# Side-chain changes in a minibinder against a Lokiarchaeota PHP domain protein

The target is a PHP domain-containing protein from a Candidatus Lokiarchaeota archaeon. Its binding site consists mostly of loops, alongside a strand bearing a tryptophan.

Target sequence: MSSKNAKNKKSIKSMIFDLHLHLEGRSPCSILSQNQLIDKISPKLDGICITDHNIIKPIKKFYMFNIKVFFGVEIWSELGDILAYGINILPSKNSNAKQIIDFVHKHNGVAIAAHPFSNRHVAFGDKVYEYDFDAIEINGAISNNANKLAEQAAKNMEIPLIGGSDAHSVNQLNSIGTKFKIKIRRIEDIVKAIKLGKCEVIGINKKDTH

Starting binder, 63 residues: VKKFDPPPPKLEVRGVLMMINELGSEELLRRHEAAVAAGDAEEYRAVLRETQLGMLAKMAAED

Predicted structure:
């Protein structure tokens, strides 16, 4: 008996996404233009999710060479920002945090606590434990200490971590991403990967510019 | 007074100001400027929360 069968097994190629970024003209607080994103995105990324505030509608004719582009949303709530993936319709703008999360689940999406321990964003803090999140974000725009609290929360809640840059400008691009352990062809694959815990946070190198 | 960790970048501070100006709130403007000057993270977040809720209400009215 030879080990030839073990050699013939294909390893599943991991894919790296930035799951959290904002565009000028879509998020009121962003100055990151589409052209800057196209020009400055790291070639180490396989894809991105554009997650503008309370907007999920795709940008028509927006393409990036060798980069998959999907659309999620970062929803403002009274308790904290909520990232959602795998939905194509938004809850009522009158919805509270629980109603938002329930709506996302009803529509077969995943709801993530964005930067839950940031002290400069609207964030759940310790209330993150009281809500039915599918994952906790490690955020590229906040301190290591705040991210350590997020790591502990995910561990205590027995849910996975995802990573995103939270870029609002070109200088914030390419900090943190999510490494998926399954093939990602469409947004539903991201939802599946998160539900199965087939994801982990990964640091991304800054792109050299001249 | 709770300190920022880390301080918001100047461009994020300006982004919040742009939303406050769109709302036309002199109260939120004064509170925002005071919170930034004092390095008061708790008040900065309180202003941001009220600003975001105001922007949601504006978006709902435009629908």
């Amino acid at each position: 008996m030879s080990s030839k069968n073990a050699k013939n097994k294909k390893s599943i190629k991991s894919m790296i996404f930035d799951l959290h970024l904002h565009l000028e003209g879509r998020s009121p607080c962003s100055i990151l233009s589409q052209n800057q994103l196209i020009d400055k995105i790291s070639p180490k990324l396989d894809g991105i999710c554009i997650t503008d505030h309370n907007i999920i509608k795709p940008i028509k004719k927006f393409y990036m060479f060798n980069i998959k582009v999907f659309f999620g949303v970062e929803i403002w709530s009274e308790l904290g920002d909520i990232l959602a993936y795998g939905i194509n319709i938004l809850p009522s703008k009158n919805s509270n945090a629980k109603q938002i999360i329930d709506f996302v689940h009803k529509h077969n999406g995943v709801a993530i606590a964005a930067h839950p321990f940031s002290n400069r964003h609207v964030a759940f803090g310790d209330k993150v434990y009281e809500y039915d999140f599918d994952a906790i974000e490690i955020n590229g725009a906040i301190s290591n200490n705040a991210n350590k609290l997020a790591e502990q929360a995910a561990k205590n809640m027995e849910i996975p971590l995802i990573g995103g840059s939270d870029a609002h400008s070109v200088n914030q691009l390419n900090s943190i991403g999510t490494k998926f352990k399954i093939k990602i062809r469409r947004i539903e694959d991201i939802v599946k990967a998160i539900k199965l815990g087939k994801c982990e946070v990964i640091g991304i190198n800054k792109k050299d510019t001249h | 007074v709770k300190k920022f960790d880390p301080p918001p970048p100047k461009l994020e501070v300006r982004g919040v100001l742009m939303m406050i100006n769109e709302l036309g709130s002199e109260e939120l403007l004064r509170r925002h400027e005071a919170a930034v000057a004092a390095g008061d993270a708790e008040e900065y977040r309180a202003v941001l929360r009220e600003t975001q809720l105001g922007m949601l209400a504006k978006m709902a009215a435009e629908d």

All structures and binding changes here come from computer prediction, not lab measurement. The binder's N-terminal loop lies near target Arg120 and Ser143, with helix 1 alongside, while helix 3 runs from target Asn119 past Trp76 to Lys93. Each variant changes a binder residue in the reference, meaning the best design so far.

## Leu48Gly

For Leu48Gly, predicted binding is much lower. Leu48, in helix 3, rests against target His121 and Val122, whereas the variant cannot be placed reliably. Glycine probably removes useful nonpolar packing and may loosen the helix.

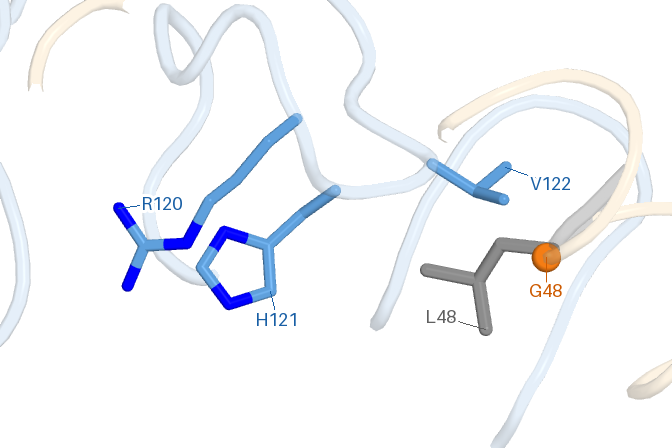
Leu48Gly near target Arg120, His121 and Val122, with the old side chain gray, the new one orange and target residues blue. Here and below, any dashes link polar atoms that lie close in one sampled model; the text follows the consensus of the predictions, so the two can differ.

## Pro8Glu

In this binder, Pro8Glu sharply reduces predicted binding. The loop proline lies against target Arg120. Glutamate might seem a natural partner for arginine, but no convincing complex emerges to show what goes wrong.

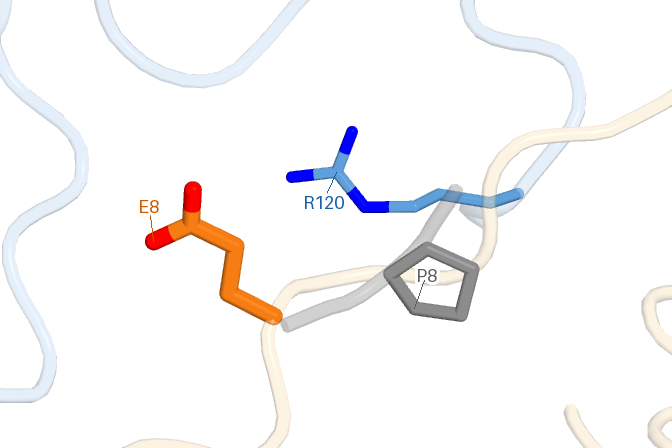
Pro8Glu, overlaid on the earlier design's pose, beside target Arg120.

## Leu56Ser

Predicted affinity with Leu56Ser is badly compromised. Leu56, in helix 3, contacts target Trp76 and Lys93, and with serine the binding mode becomes uncertain. A small polar group is probably a poor cover for the tryptophan ring.

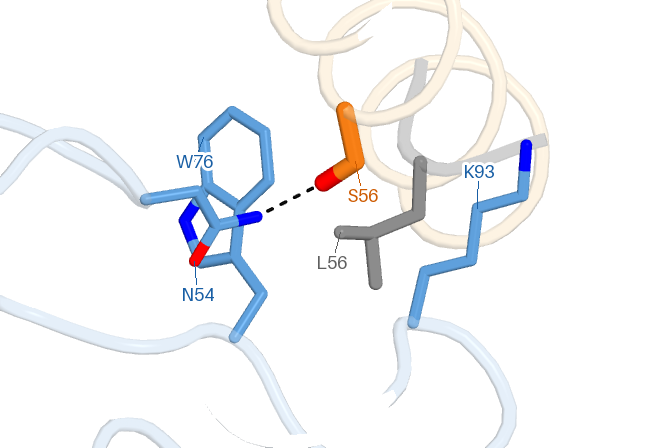
Leu56Ser with target Asn54, Trp76 and Lys93.

## Arg45His

When Arg45His is introduced, the modelled complex is far weaker. Arg45, in helix 3, hydrogen-bonds to the backbone of target Asn119 and lies along Asn119, Arg120 and His121. The variant has no dependable pose, perhaps because a rigid ring cannot reach that backbone.

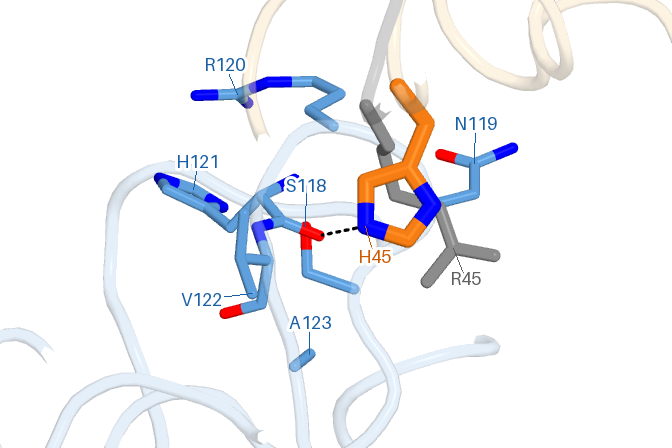
Arg45His beside the target loop from Ser118 to Ala123.

## Pro8Ser

Compared with the reference, Pro8Ser is predicted to roughly preserve affinity, and it is not kept. Serine makes no lasting target contact, but binder Pro7 takes over against target Arg120 as nearby contacts shift. Proline therefore seems dispensable here, which points to glutamate's charge or length as the earlier problem.

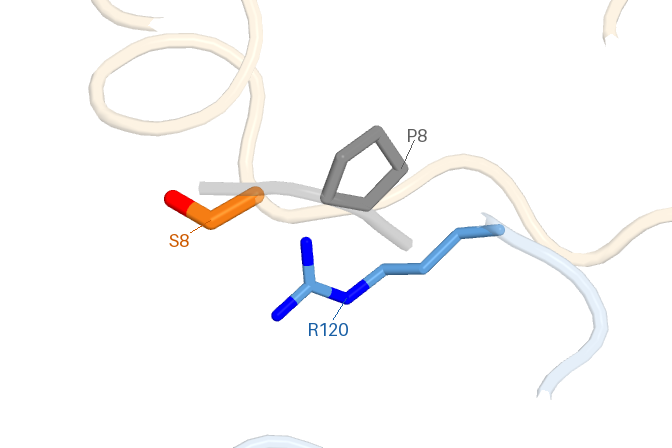
Pro8Ser next to target Arg120.

## Arg45Gln

With Arg45Gln, the computed interaction is more favourable, and this variant becomes the reference. Glutamine still touches target Asn119 and Arg120, but trades the hydrogen bond to Asn119 for bonds to the backbone of Ser118 and His121. Its flexible amide can both donate and accept hydrogen bonds, which may suit this loop better than arginine or histidine does.

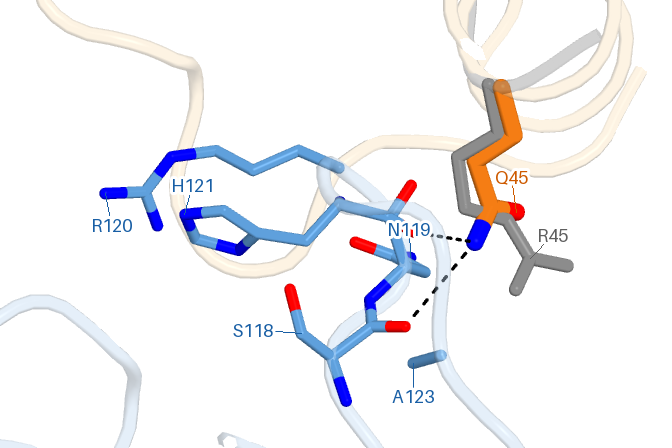
Arg45Gln with target Ser118, Asn119, Arg120, His121 and Ala123.

## Leu48Arg

For Leu48Arg, expected binding is far lower. No trustworthy arrangement replaces leucine's packing by target His121. Since glycine also fares badly, the position seems to need moderate nonpolar bulk, and a positive charge near target Arg120 may add repulsion.

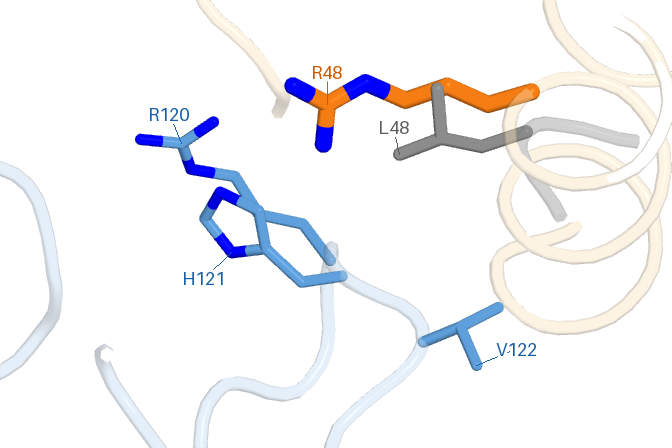
Leu48Arg with target Arg120, His121 and Val122.

## Met59Arg

Met59Arg hardly alters predicted binding, so methionine stays. Late in helix 3, it touches target Trp76 and Lys93, while arginine keeps only Lys93. This particular contact with the tryptophan appears expendable.

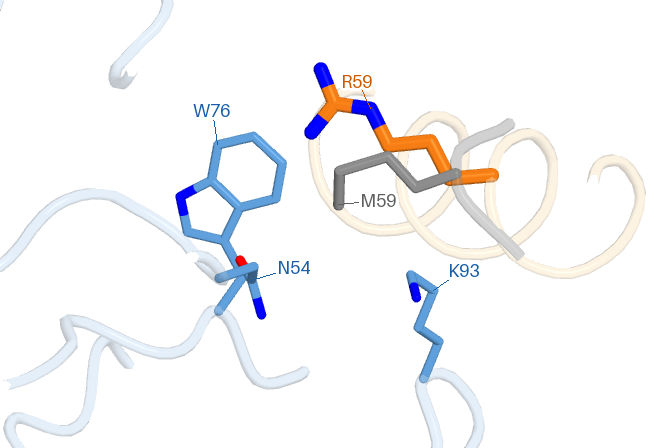
Met59Arg near target Asn54, Trp76 and Lys93.

## Gly15Phe

Modelled affinity with Gly15Phe is severely compromised. Gly15, in helix 1, only grazes target Cys29, and the variant finds no clear docking position. The likely lesson is that a glycine with little contact may still have no room for a ring.

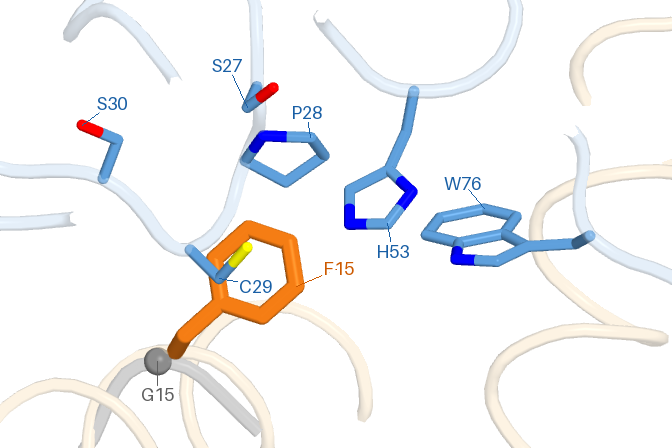
Gly15Phe, superimposed on the earlier pose, with target Ser27 to Ser30, His53 and Trp76.

## Met18Asp

When Met18Asp is introduced, the predicted complex is much weaker, and its geometry is unresolved. Met18, in helix 1, just brushes target Pro28, too little contact to explain the drop. Aspartate may destabilize the helix or put charge in a nonpolar spot.

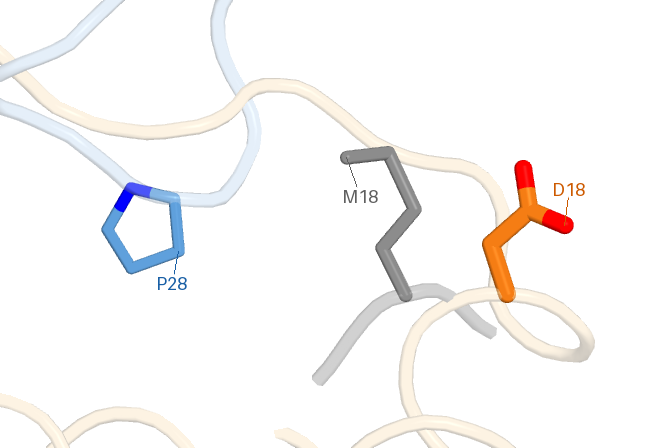
Met18Asp, laid onto the earlier pose, near target Pro28.

## Gln52Arg

Gln52Arg is predicted to enhance affinity, and it joins Arg45Gln in the reference. Glutamine, in helix 3, hydrogen-bonds to target Trp76 and Asp81. Arginine keeps the packing against Trp76, reaches Val122, forms a salt bridge with Asp81 and hydrogen-bonds to the Ser77 backbone.

Binder Leu56 also picks up target Ser77 and Glu78, and binder Asp63 meets Lys93, while the binder's N-terminus loses contacts with Asn119 and Arg120. A long cation that pairs with both an acid and the backbone plausibly outweighs that loss.

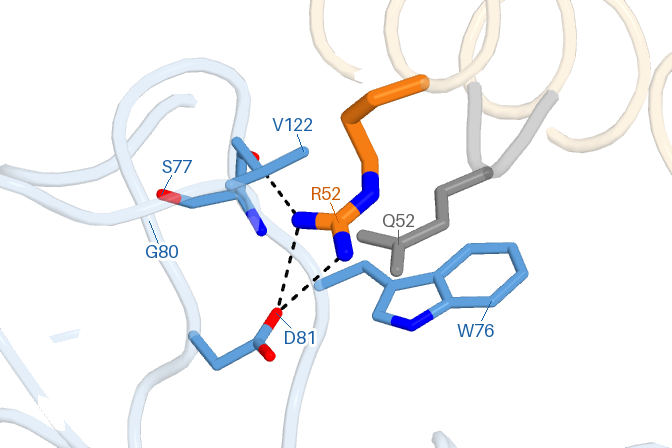
Gln52Arg among target Trp76, Ser77, Gly80, Asp81 and Val122.

## Glu12Trp

With Glu12Trp, the modelled interaction is less favourable. Glu12, in helix 1, forms a salt bridge with target Arg120. Tryptophan instead spreads over Cys29, Arg120, His121 and His168, and binder Pro8 loses Arg120 as Pro7 bonds to it. The broader packing apparently cannot replace the charge pair.

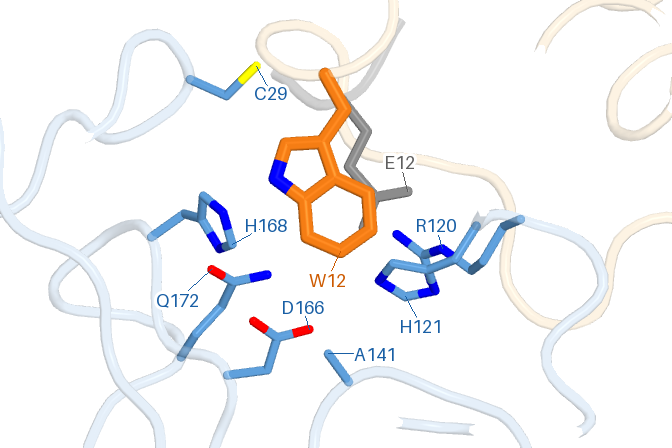
Glu12Trp with target Cys29, Arg120, His121, His168 and Gln172.

## Arg52Lys

For Arg52Lys, predicted binding is lower. Lysine retains the salt bridge to target Asp81 and the packing on Trp76 and Val122, but misses the Ser77 backbone. The gains at binder Leu56 and Asp63 disappear as the N-terminal contacts return. Charge alone seems insufficient, and arginine's branched tip may be what seats this helix.

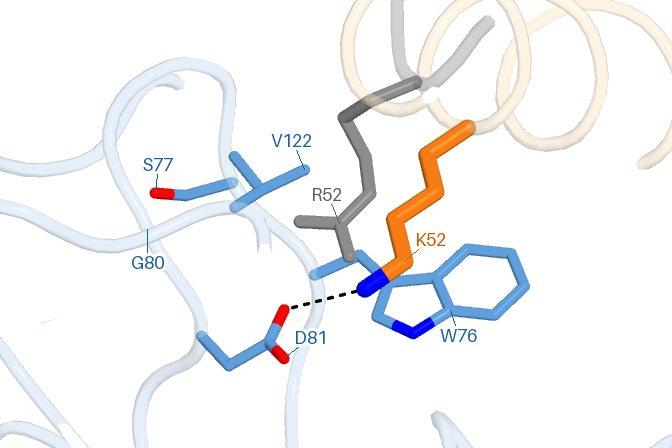
Arg52Lys among target Trp76, Ser77, Gly80, Asp81 and Val122.

## Leu56Glu

In this binder, Leu56Glu greatly reduces computed binding. Leucine now covers target Trp76, Ser77 and Glu78, whereas glutamate touches only Trp76. Binder Arg52 also loses its bond to Ser77, and Met59 leaves Trp76. Repulsion from Glu78 may contribute, but the serine result suggests a broader need for nonpolar bulk.

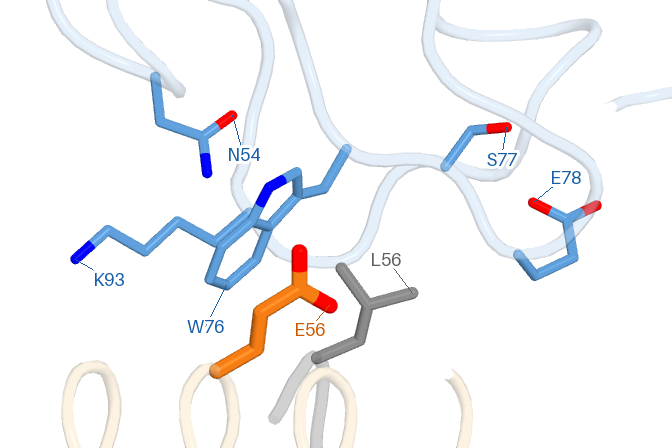
Leu56Glu with target Asn54, Trp76, Ser77, Glu78 and Lys93.

## Leu53Lys

Expected affinity with Leu53Lys is essentially unaltered, and the reference stands. Leu53, in helix 3, leans on target Glu78, while lysine settles on no partner. Placing opposite charges near each other does not guarantee a salt bridge.

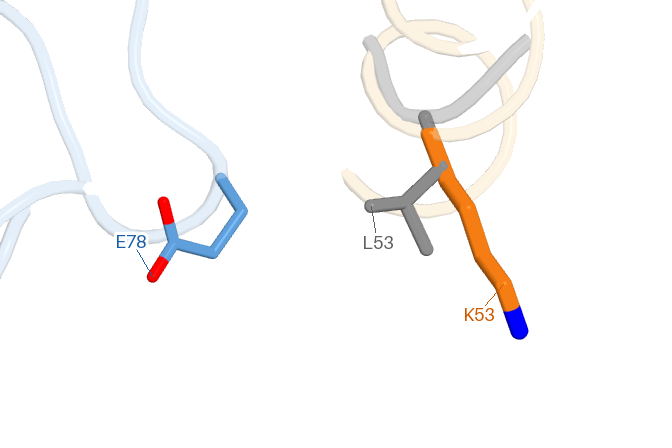
Leu53Lys beside target Glu78.

## Pro6Asp

When Pro6Asp is introduced, the predicted complex is tighter, so the change is carried forward. The loop proline touches target Arg120, Ile142 and Ser143. Aspartate gives up Ile142 but adds a salt bridge with Arg120 and a hydrogen bond to the Ser143 backbone. A short acid seems well placed here, unlike the glutamate at binder position 8.

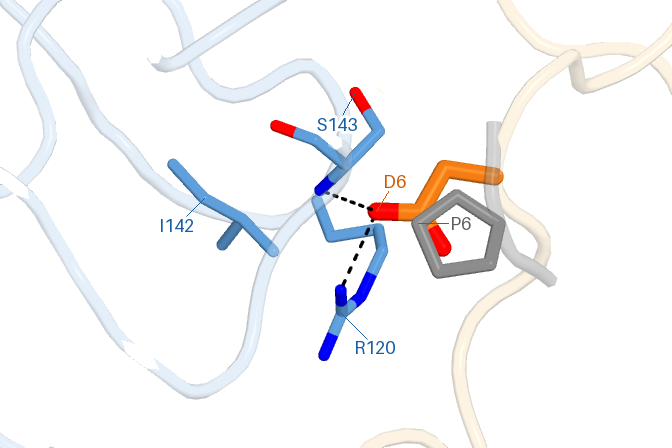
Pro6Asp with target Arg120, Ile142 and Ser143.

## Arg49Lys

Relative to the reference, Arg49Lys is predicted to leave affinity about the same, and it is not adopted. Arg49, in helix 3, hydrogen-bonds to the backbone of target Ala123, while lysine only skims Val122. That bond appears to matter little, in contrast to the one from binder Arg52.

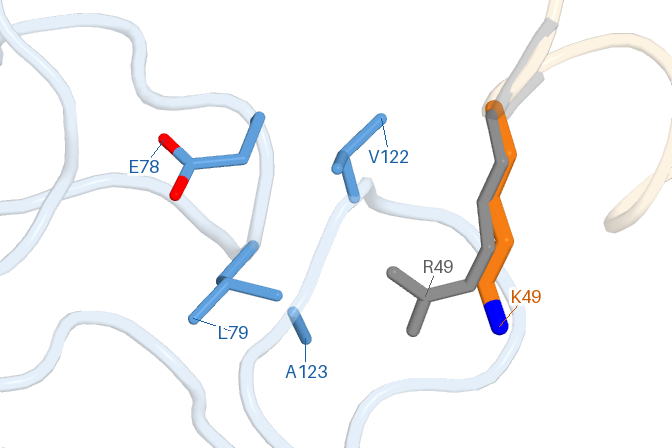
Arg49Lys near target Glu78, Leu79, Val122 and Ala123.

## Ala60Thr

With Ala60Thr, the computed interaction is strongly disfavoured. Both side chains touch target Asn94 from the end of helix 3, so the local contact does not explain it. Elsewhere, packing around target Arg120 rearranges and binder Arg52 loses its bond to Ser77. Threonine's branching may distort or displace the helix.

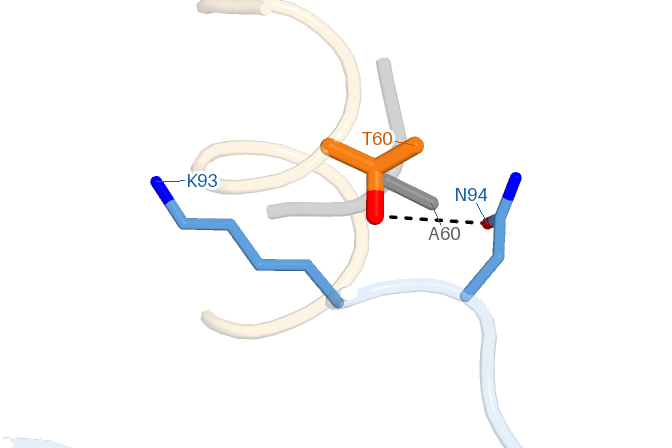
Ala60Thr beside target Lys93 and Asn94.

## What this target wants from a binder

The best design is Pro6Asp + Arg45Gln + Gln52Arg, with a confidently modelled interface and much stronger predicted binding than the start.

Final sequence: VKKFDDPPPKLEVRGVLMMINELGSEELLRRHEAAVAAGDAEEYQAVLRETRLGMLAKMAAED

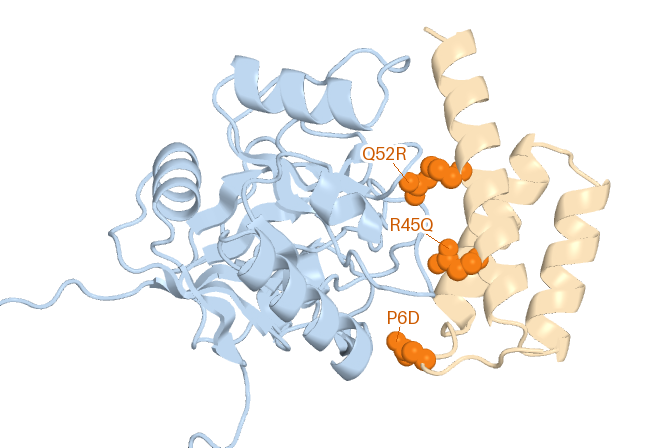
The final complex, with the target pale blue, the binder pale orange and the changed side chains as orange spheres.

The predictions favour an interface carried largely by helix 3. Binder position 45 prefers glutamine for the backbone of target Ser118 and His121. Position 52 prefers arginine, linking target Asp81 and the Ser77 backbone beside Trp76. Leucines at binder positions 48 and 56 supply nonpolar packing against target His121 and Trp76, respectively. Outside that helix, acids at binder positions 6 and 12 complement target Arg120.

Among the residues tried, the predictions argue against small or charged replacements at binder positions 48 and 56, histidine at 45, lysine at 52, tryptophan at 12, and acids at 8 or 18. They also favour keeping Gly15 and Ala60 small. Serine at 8, lysine at 49 or 53, and arginine at 59 look tolerated individually, without a predicted gain.